# Side-chain changes at a nanobody interface with flagellar protein FliT

The target, FliT from Gammaproteobacteria: MIMVALKPEQQISAQVEQCRRLASVLTMTRQMLVDAGNGEWEQVAKRELERREDLAACFSDPVPAADVELVAQAMAALLHLNEELMAKLKIARTEVMMLAREHTRGQHAVDSYQAVDAGLRVIS

The starting nanobody (VHH): EVQLVESGGGLVQPGGSLTLSCAASGFTKEITFMAWYRQAPGKKRELVAGIITEGITYYADSVKGRFTISRDNAKNSVYLQMNSLRAEDTAVYYCAADRLIRPSRREFEEYWGQGTLVTVSS

Predicted complex (target, then binder):
Amino acid sequence: MIMVALKPEQQISAQVEQCRRLASVLTMTRQMLVDAGNGEWEQVAKRELERREDLAACFSDPVPAADVELVAQAMAALLHLNEELMAKLKIARTEVMMLAREHTRGQHAVDSYQAVDAGLRVIS
Amino acid sequence: EVQLVESGGGLVQPGGSLTLSCAASGFTKEITFMAWYRQAPGKKRELVAGIITEGITYYADSVKGRFTISRDNAKNSVYLQMNSLRAEDTAVYYCAADRLIRPSRREFEEYWGQGTLVTVSS
């Protein structure tokens, strides 16, 4: 039985939707850390773009007083994860610069790092 | 699929305490939001408390300061500690879990337990 059809009330749906948006953003961010740990910076860049809409949606309306604490907790967690991502990105960029090898591989990595860096700076 | 089993309901006096438990089993990967709802006779089901991860929680105004939700990710279990219970807390309590299918689309599958009755009566 799918319960969604039995709950058309927009008030309850709005609170659940906020929790779902935050869960989506945090899940994608944690996956980005896994991808970064595996050196998959193109995937990190792709997920950063995908989470951008959910992050914007978290603040598309004024935050109700009842949700202020929830949003604050989520933002603190997100900022912490972003700091971890930035640290991994810095190490990865340093490694590419130090190796100075295969221009094509280096260029591909630089493009991915630039996309991730731009996305992370919006949050920071 | 995901199955949710609630336990811990019962009869308690006003001012008393209960702990509800909900264990998730089956394919529990990517369960990202778990929550407790309640439904009193003749009333609509309402969200009581929810938990996303690592202490990121939501509480309905009517239970703030009295109820605490917590989650054991290793066991895929969620708990609701209910203190200072009132007659108004009498309801069937349902555990619910959302499995995130497509994060970029916010597509979730909802799973519900069978419910556990909490009666607060003098």
């Amino acid at each position: 039985m799918i319960m969604v059809a039995l709950k058309p009330e927009q008030q309850i749906s709005a609170q659940v939707e906020q929790c779902r948006r935050l869960a989506s953003v945090l899940t994608m961010t944690r996956q980005m850390l896994v991808d970064a740990g595996n050196g998959e910076w193109e995937q990190v860049a792709k997920r950063e773009l995908e989470r951008r809409e959910d992050l914007a949606a978290c603040f598309s309306d004024p935050v109700p007083a009842a949700d202020v604490e929830l949003v604050a907790q989520a933002m603190a967690a997100l900022l912490h994860l972003n700091e971890e991502l930035m640290a991994k990105l810095k190490i990865a960029r340093t490694e590419v610069m130090m190796l100075a090898r295969e221009h094509t591989r280096g260029q591909h990595a630089v493009d991915s790092y630039q996309a991730v860096d731009a996305g992370l700076r919006v949050i920071s | 699929e995901v199955q949710l089993v609630e336990s811990g309901g019962g009869l308690v006096q006003p001012g008393g305490s209960l702990t509800l438990s909900c264990a998730a089993s089956g394919f529990t990967k990517e369960i990202t939001f778990m929550a407790w709802y309640r439904q009193a006779p003749g009333k609509k089901r309402e969200l009581v408390a929810g938990i996303i991860t690592e202490g990121i929680t939501y509480y309905a105004d009517s239970v703030k300061g009295r109820f605490t939700i917590s989650r054991d990710n290793a066991k895929n279990s969620v708990y609701l500690q209910m203190n200072s219970l009132r007659a108004e807390d009498t309801a069937v309590y349902y555990c619910a879990a959302d499995r995130l299918i497509r994060p970029s689309r916010r597509e979730f599958e909802e799973y519900w337990g069978q419910g556990t009755l909490v009666t607060v009566s003098s």

The site lay mainly on FliT helices. Binder CDR1 and CDR2 rested against target Q15, C19, L22, A23 and T27, with CDR2 also reaching R30, Q73 and A74. CDR3 met target M28 and a charged patch comprising E17, R20, R21 and D54. Residues were numbered sequentially along each chain, without an antibody numbering scheme.

All structures and binding outcomes were computed rather than measured. Each round altered the working design, meaning the best variant so far, and was compared with it.

## 1. P103->Y

The CDR3 change P103->Y was predicted to leave binding about the same. Tyrosine kept the proline's contact with target M28 and also reached E50, while binder Y37 met target V16. The extra contacts brought no evident advantage, and proline was retained.

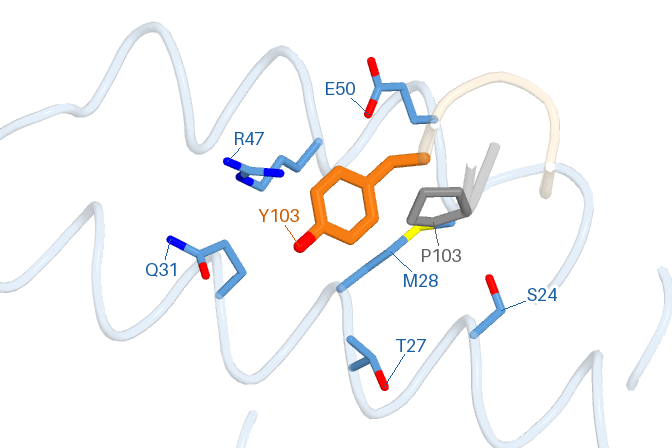
P103->Y near target M28 and E50, with the old side chain gray, the new one orange and target residues blue. Only one of the repeated predictions is pictured each time, with dashes for its possible hydrogen bonds; the description keeps to bonds found in a majority of the models.

## 2. I56->V and D98->A

Combining I56->V in CDR2 with D98->A in CDR3 was computed to be unfavorable. Valine still lay against target Q73 and A74, but alanine could not replace the aspartate's salt bridge to target R20. That loss seemed the likelier cause, although the pair did not isolate it.

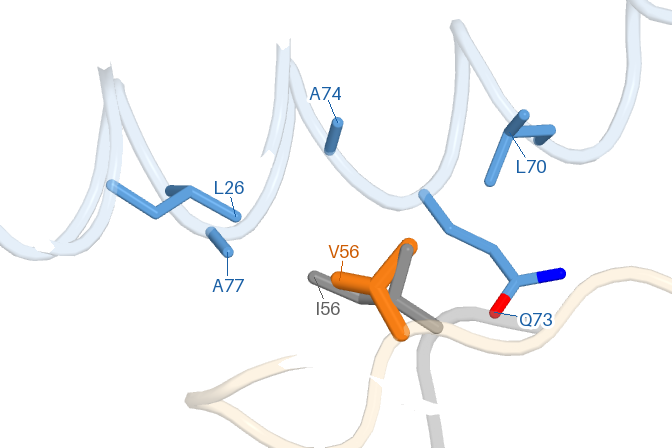
I56->V beside target L70, Q73 and A74.

## 3. D98->A

On its own, D98->A was predicted to impair binding. The salt bridge to target R20 disappeared, alanine found no lasting partner, and the nanobody shifted, with its Y58 now meeting target C19. This suggested that the carboxylate helped hold CDR3 against the arginine, and D98 stayed.

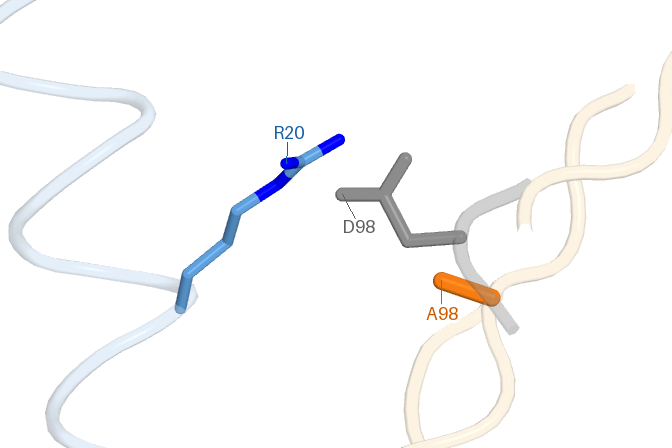
D98->A opposite target R20.

## 4. I52->Y and E110->K

The pair I52->Y and E110->K was strongly disfavored by the calculation, and the nanobody could not be placed reliably. In CDR2, I52 had fitted against target C19, L22 and A23, while E110 in CDR3 had formed a salt bridge with target R20. Crowding by tyrosine and repulsion between lysine and arginine were both plausible causes.

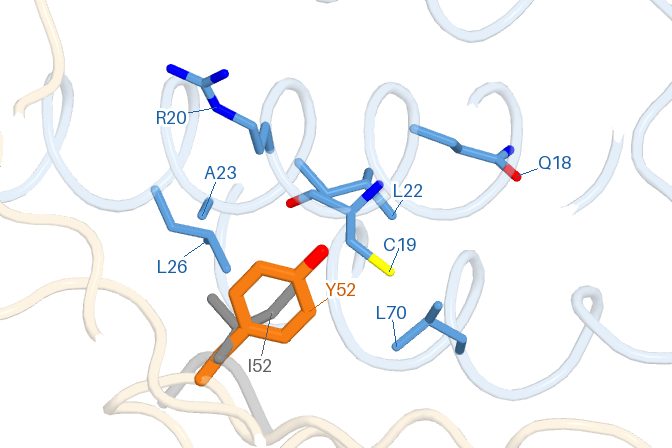
I52->Y among target C19, L22 and A23.

## 5. T57->I and Y58->G

The adjacent CDR2 changes T57->I and Y58->G were predicted to impair binding severely. T57 had only grazed target L70, whereas Y58 had rested on target Q15. Glycine may have removed useful surface and loosened the backbone, but the modelled complex was too uncertain to show this.

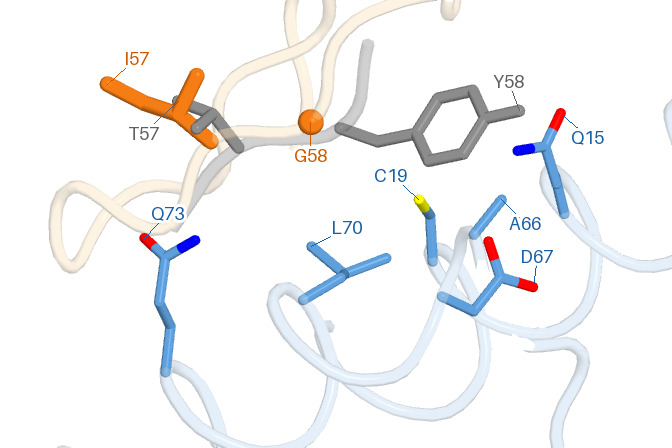
Y58->G and T57->I near target Q15, L70 and Q73.

## 6. E54->W and D98->Y

Introducing E54->W in CDR2 and D98->Y in CDR3 was computed to be highly unfavorable, leaving no dependable binding geometry. The two acids had formed salt bridges with target R30 and R20, respectively. Neither aromatic replacement could supply that charge, though their separate effects remained unknown.

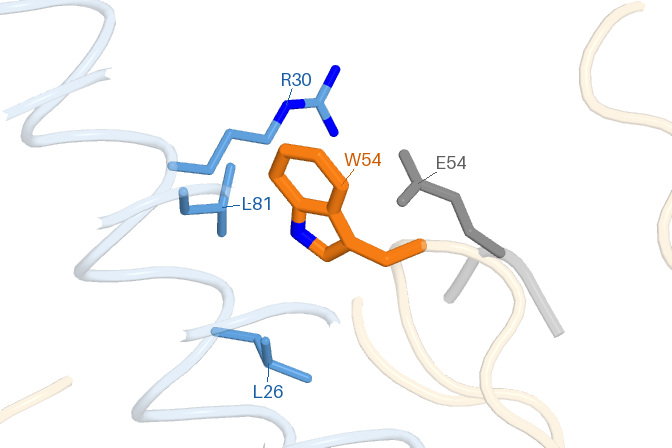
E54->W beside target L26, R30 and L81.

## 7. E54->F

The single change E54->F was predicted to improve binding. Phenylalanine gave up the salt bridge to target R30 and instead lay against L26, R30 and L81. Binder T53 also reached target L26, and binder T57 gained a backbone hydrogen bond to target Q73.

The two leucines and the arginine's hydrocarbon stem apparently offered more to a nonpolar ring than the exposed charge had offered to glutamate. F54 entered the working design.

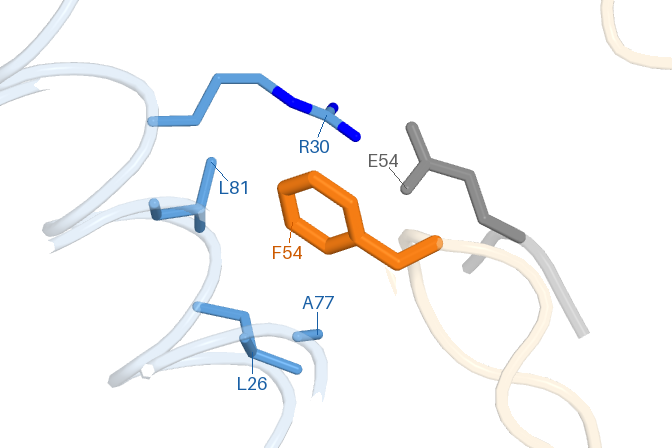
E54->F with target L26, R30, A77 and L81.

## 8. T32->V and I56->H

Together, T32->V in CDR1 and I56->H in CDR2 were heavily disfavored by the calculation, which yielded no trustworthy arrangement. T32 had contacted target T27, and I56 had covered target Q73 and A74. Either the lost threonine hydroxyl or a polar ring in place of isoleucine could have been responsible.

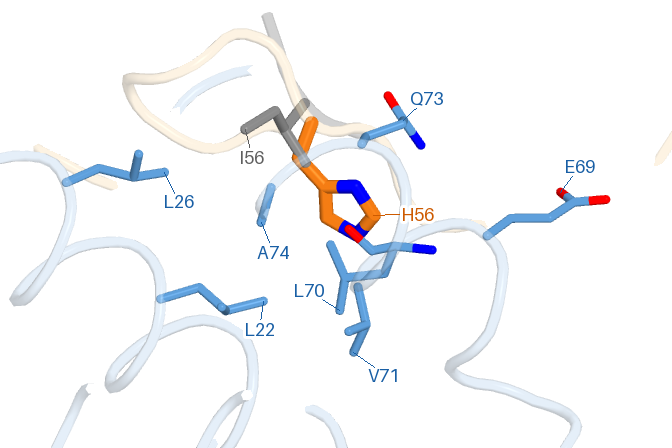
I56->H laid onto the earlier design's pose, near target L70, Q73 and A74.

## 9. T32->Y

T32->Y was computed to be very unfavorable. Tyrosine still touched target T27, and binder E30 gained a salt bridge to target R30, but binder I52 lost target C19. The larger ring may have disturbed nearby packing, although these modest differences did not fully explain so large a penalty.

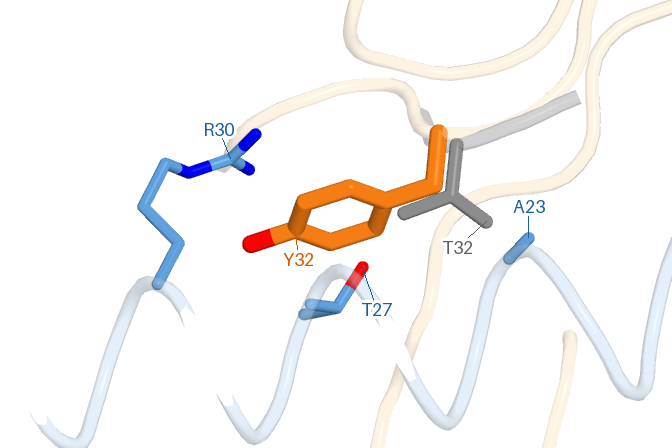
T32->Y alongside target A23, T27 and R30.

## 10. D98->R

The charge reversal D98->R was predicted to impair binding greatly, and the nanobody's position became uncertain. A positive side chain replaced the acid that had paired with target R20. Repulsion on top of the lost salt bridge would explain a larger setback than alanine had caused.

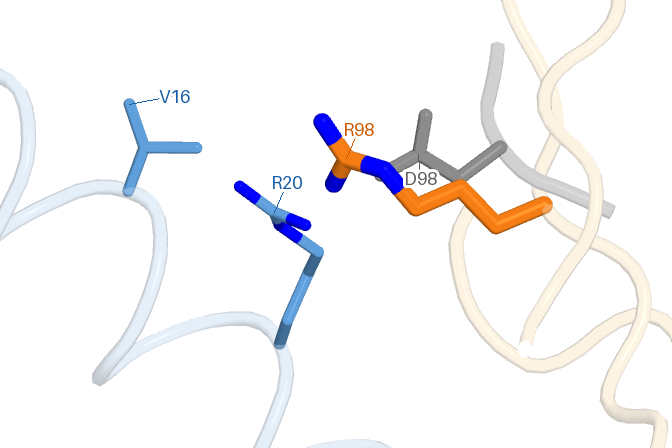
D98->R near target V16 and R20.

## 11. F33->R and T53->W

F33->R in CDR1 with T53->W in CDR2 was strongly disfavored by the calculation. Position 33 lost its packing against target C19 and brought a positive charge close to R20. Tryptophan leaned on target R30, without the threonine's hydrogen bond to it or contact with L26. The nanobody moved and lost contacts with target L22, S24 and Q73, possibly through repulsion, bulk or both.

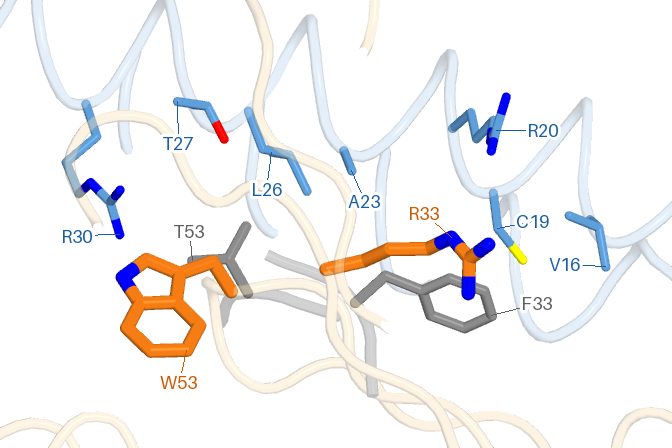
T53->W and F33->R facing target C19, R20, L26 and R30.

## 12. F54->D and R106->G

F54->D with the CDR3 change R106->G was computed to be unfavorable. The new aspartate formed a salt bridge to target R30 and still touched L26, but no longer reached L81. Glycine gave up the arginine's salt bridges to target E17 and D54, and binder I52 and T53 also lost packing. Restoring a charge pair at target R30 apparently could not offset these combined losses.

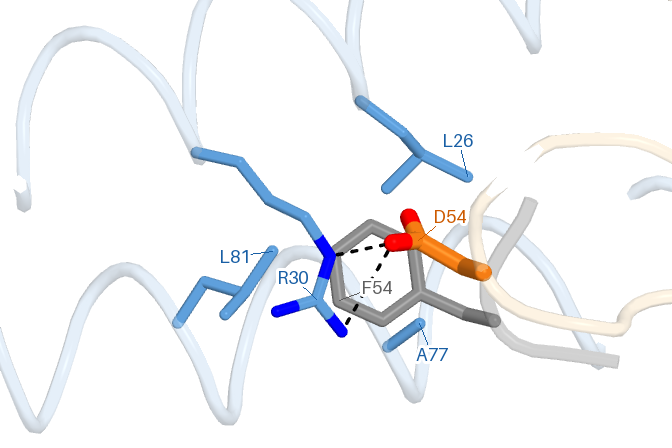
F54->D next to target L26, R30 and L81.

## 13. Y58->G and R106->K

Y58->G with R106->K was predicted to impair binding sharply, and no credible complex emerged. Y58 had packed against and hydrogen-bonded to target Q15, while R106 had paired with target E17 and D54. Since lysine preserved the charge, suspicion fell on glycine, as in round 5, though it was never tested alone.

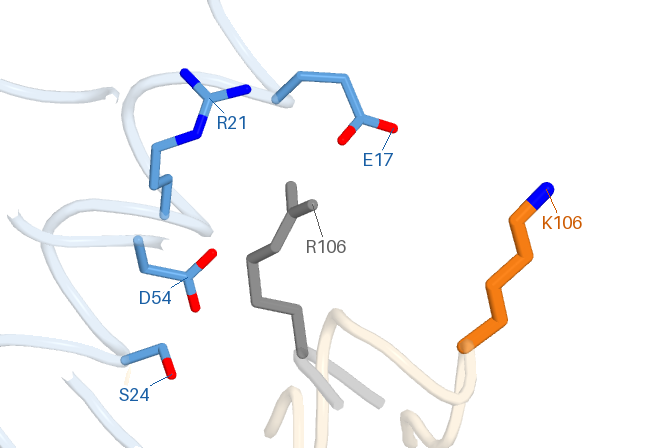
R106->K laid onto the earlier design's pose, near target E17, R21 and D54.

## 14. T53->R and Y58->W

The CDR2 pair T53->R and Y58->W was computed to be highly unfavorable. Tryptophan preserved the contacts with target Q15 and added L70. Arginine lay against target T27 and R30, replacing a hydrogen bond to R30 with a meeting of like charges. That repulsion may have contributed, as may the contacts lost between binder I52 and target C19 and between binder T57 and target Q73.

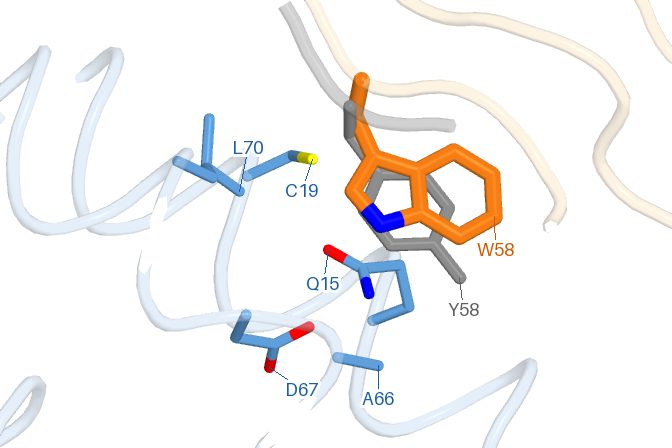
Y58->W beside target Q15, D67 and L70.

## 15. Y58->K and R106->Q

Y58->K with R106->Q was favored by the calculation. Lysine hydrogen-bonded to the backbone of target Q15, ran along C19 and L70, and formed a salt bridge with D67. Glutamine lost the salt bridges to target E17 and D54, but kept its packing against R21 and D54 without placing a positive charge beside R21. Binder F33 gained target V16, and binder L47 made a backbone hydrogen bond to target Q15, while the one from binder T57 to target Q73 lapsed.

The new charge pair and the relief of repulsion could each have helped. Both changes were carried forward.

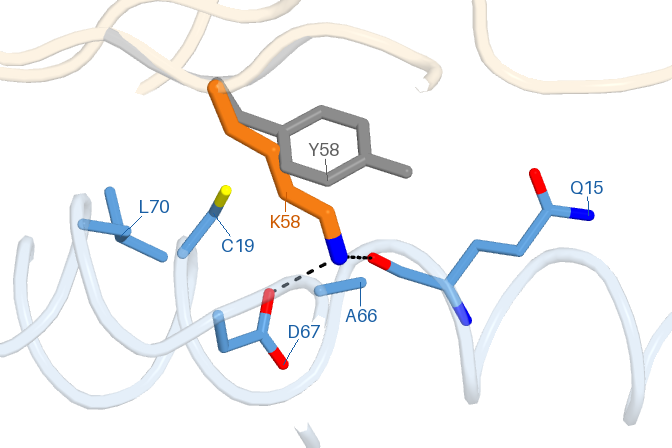
Y58->K among target Q15, C19, D67 and L70.

## 16. D98->E

D98->E was computed to be roughly neutral. Glutamate kept the salt bridge to target R20 and added packing there, while other CDR3 contacts with target R21, S24 and T27 were lost. Negative charge seemed to matter more than side-chain length, and the working design kept aspartate.

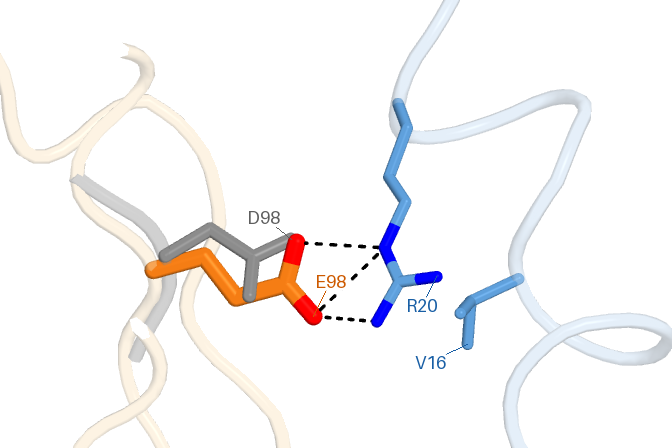
D98->E with target V16 and R20.

## 17. F33->L and T53->I

F33->L with T53->I was predicted to improve binding. Leucine maintained the phenylalanine's contacts with target V16 and C19. T53 by then only brushed the target, whereas isoleucine settled against its L26 and R30. Binder T57 regained the backbone hydrogen bond to target Q73, although binder Y37 lost target V16.

Fuller nonpolar coverage beside binder F54 was a reasonable explanation, but neither change was isolated. Both joined the working design.

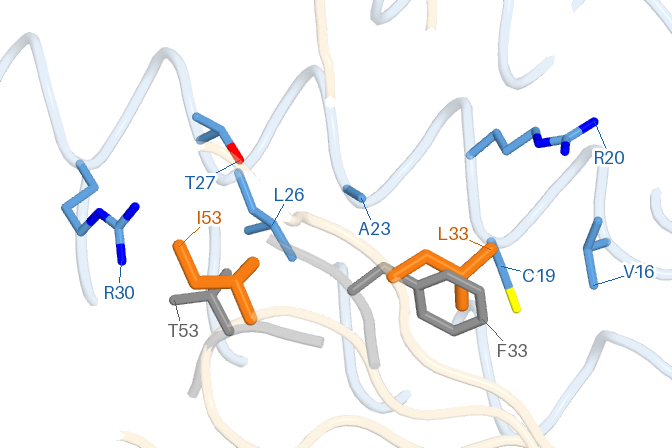
T53->I and F33->L facing target V16, C19, L26 and R30.

## 18. I52->V and L100->Y

I52->V with the CDR3 change L100->Y was strongly disfavored by the calculation. Of the isoleucine's target partners C19, L22 and A23, valine kept only A23. Position 100 exchanged a glancing contact with target T27 for one with M28. The nanobody shifted, and its L33 and K58 also lost target C19, suggesting that the shorter side chain at 52 may have unsettled the surrounding packing. Neither change was kept.

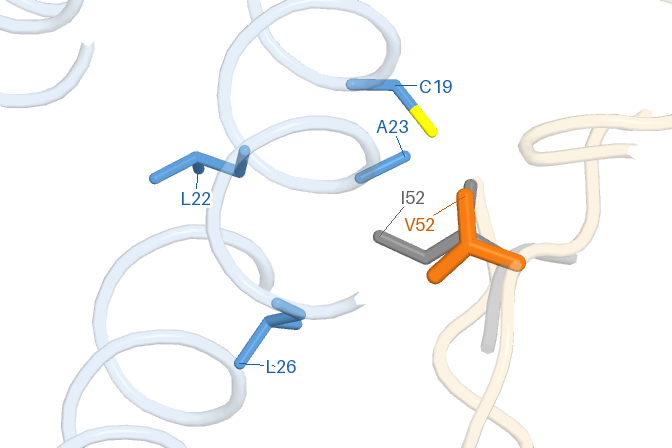
I52->V beside target C19, L22 and A23.

## The final design and what FliT asked of a binder

The best design overall came from round 17: EVQLVESGGGLVQPGGSLTLSCAASGFTKEITLMAWYRQAPGKKRELVAGIIIFGITKYADSVKGRFTISRDNAKNSVYLQMNSLRAEDTAVYYCAADRLIRPSRQEFEEYWGQGTLVTVSS

It carried F33->L, T53->I, E54->F, Y58->K and R106->Q. The calculation favored it by a large margin over the start and modelled its interface with confidence.

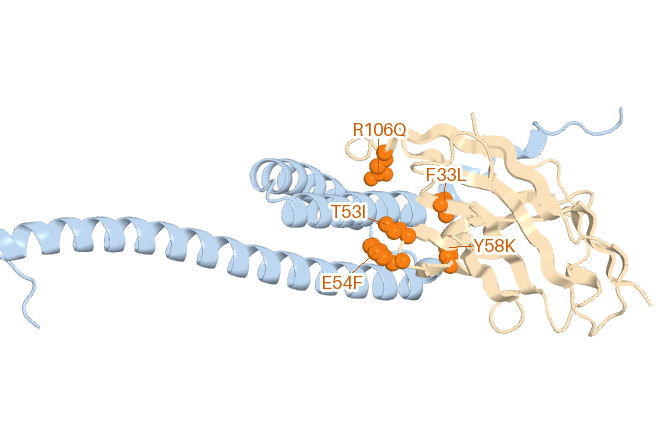
The final complex, with FliT pale blue, the nanobody pale orange and side chains differing from the start as orange spheres.

The predictions favored nonpolar side chains along the helical face: binder L33 on target V16 and C19, binder I52 on target C19, L22 and A23, and binder I53 and F54 on target L26 and R30, with the phenyl ring extending to L81. Of the accepted changes, only E54->F was tested alone. At the margins, binder I56 covered target Q73 and A74, and framework Y37, R45 and W112 gathered around target I12.

They also favored complementary charges: an acid at binder position 98, accompanied by E110, facing target R20, and lysine at binder position 58 facing target D67, adopted together with neutral glutamine at 106 beside target R21. The choices to avoid, several inferred only from paired changes, were removal of the acid at 98, positive charges near target R20 or R30, tyrosine at 32, glycine at 58, and a smaller or much larger side chain at 52.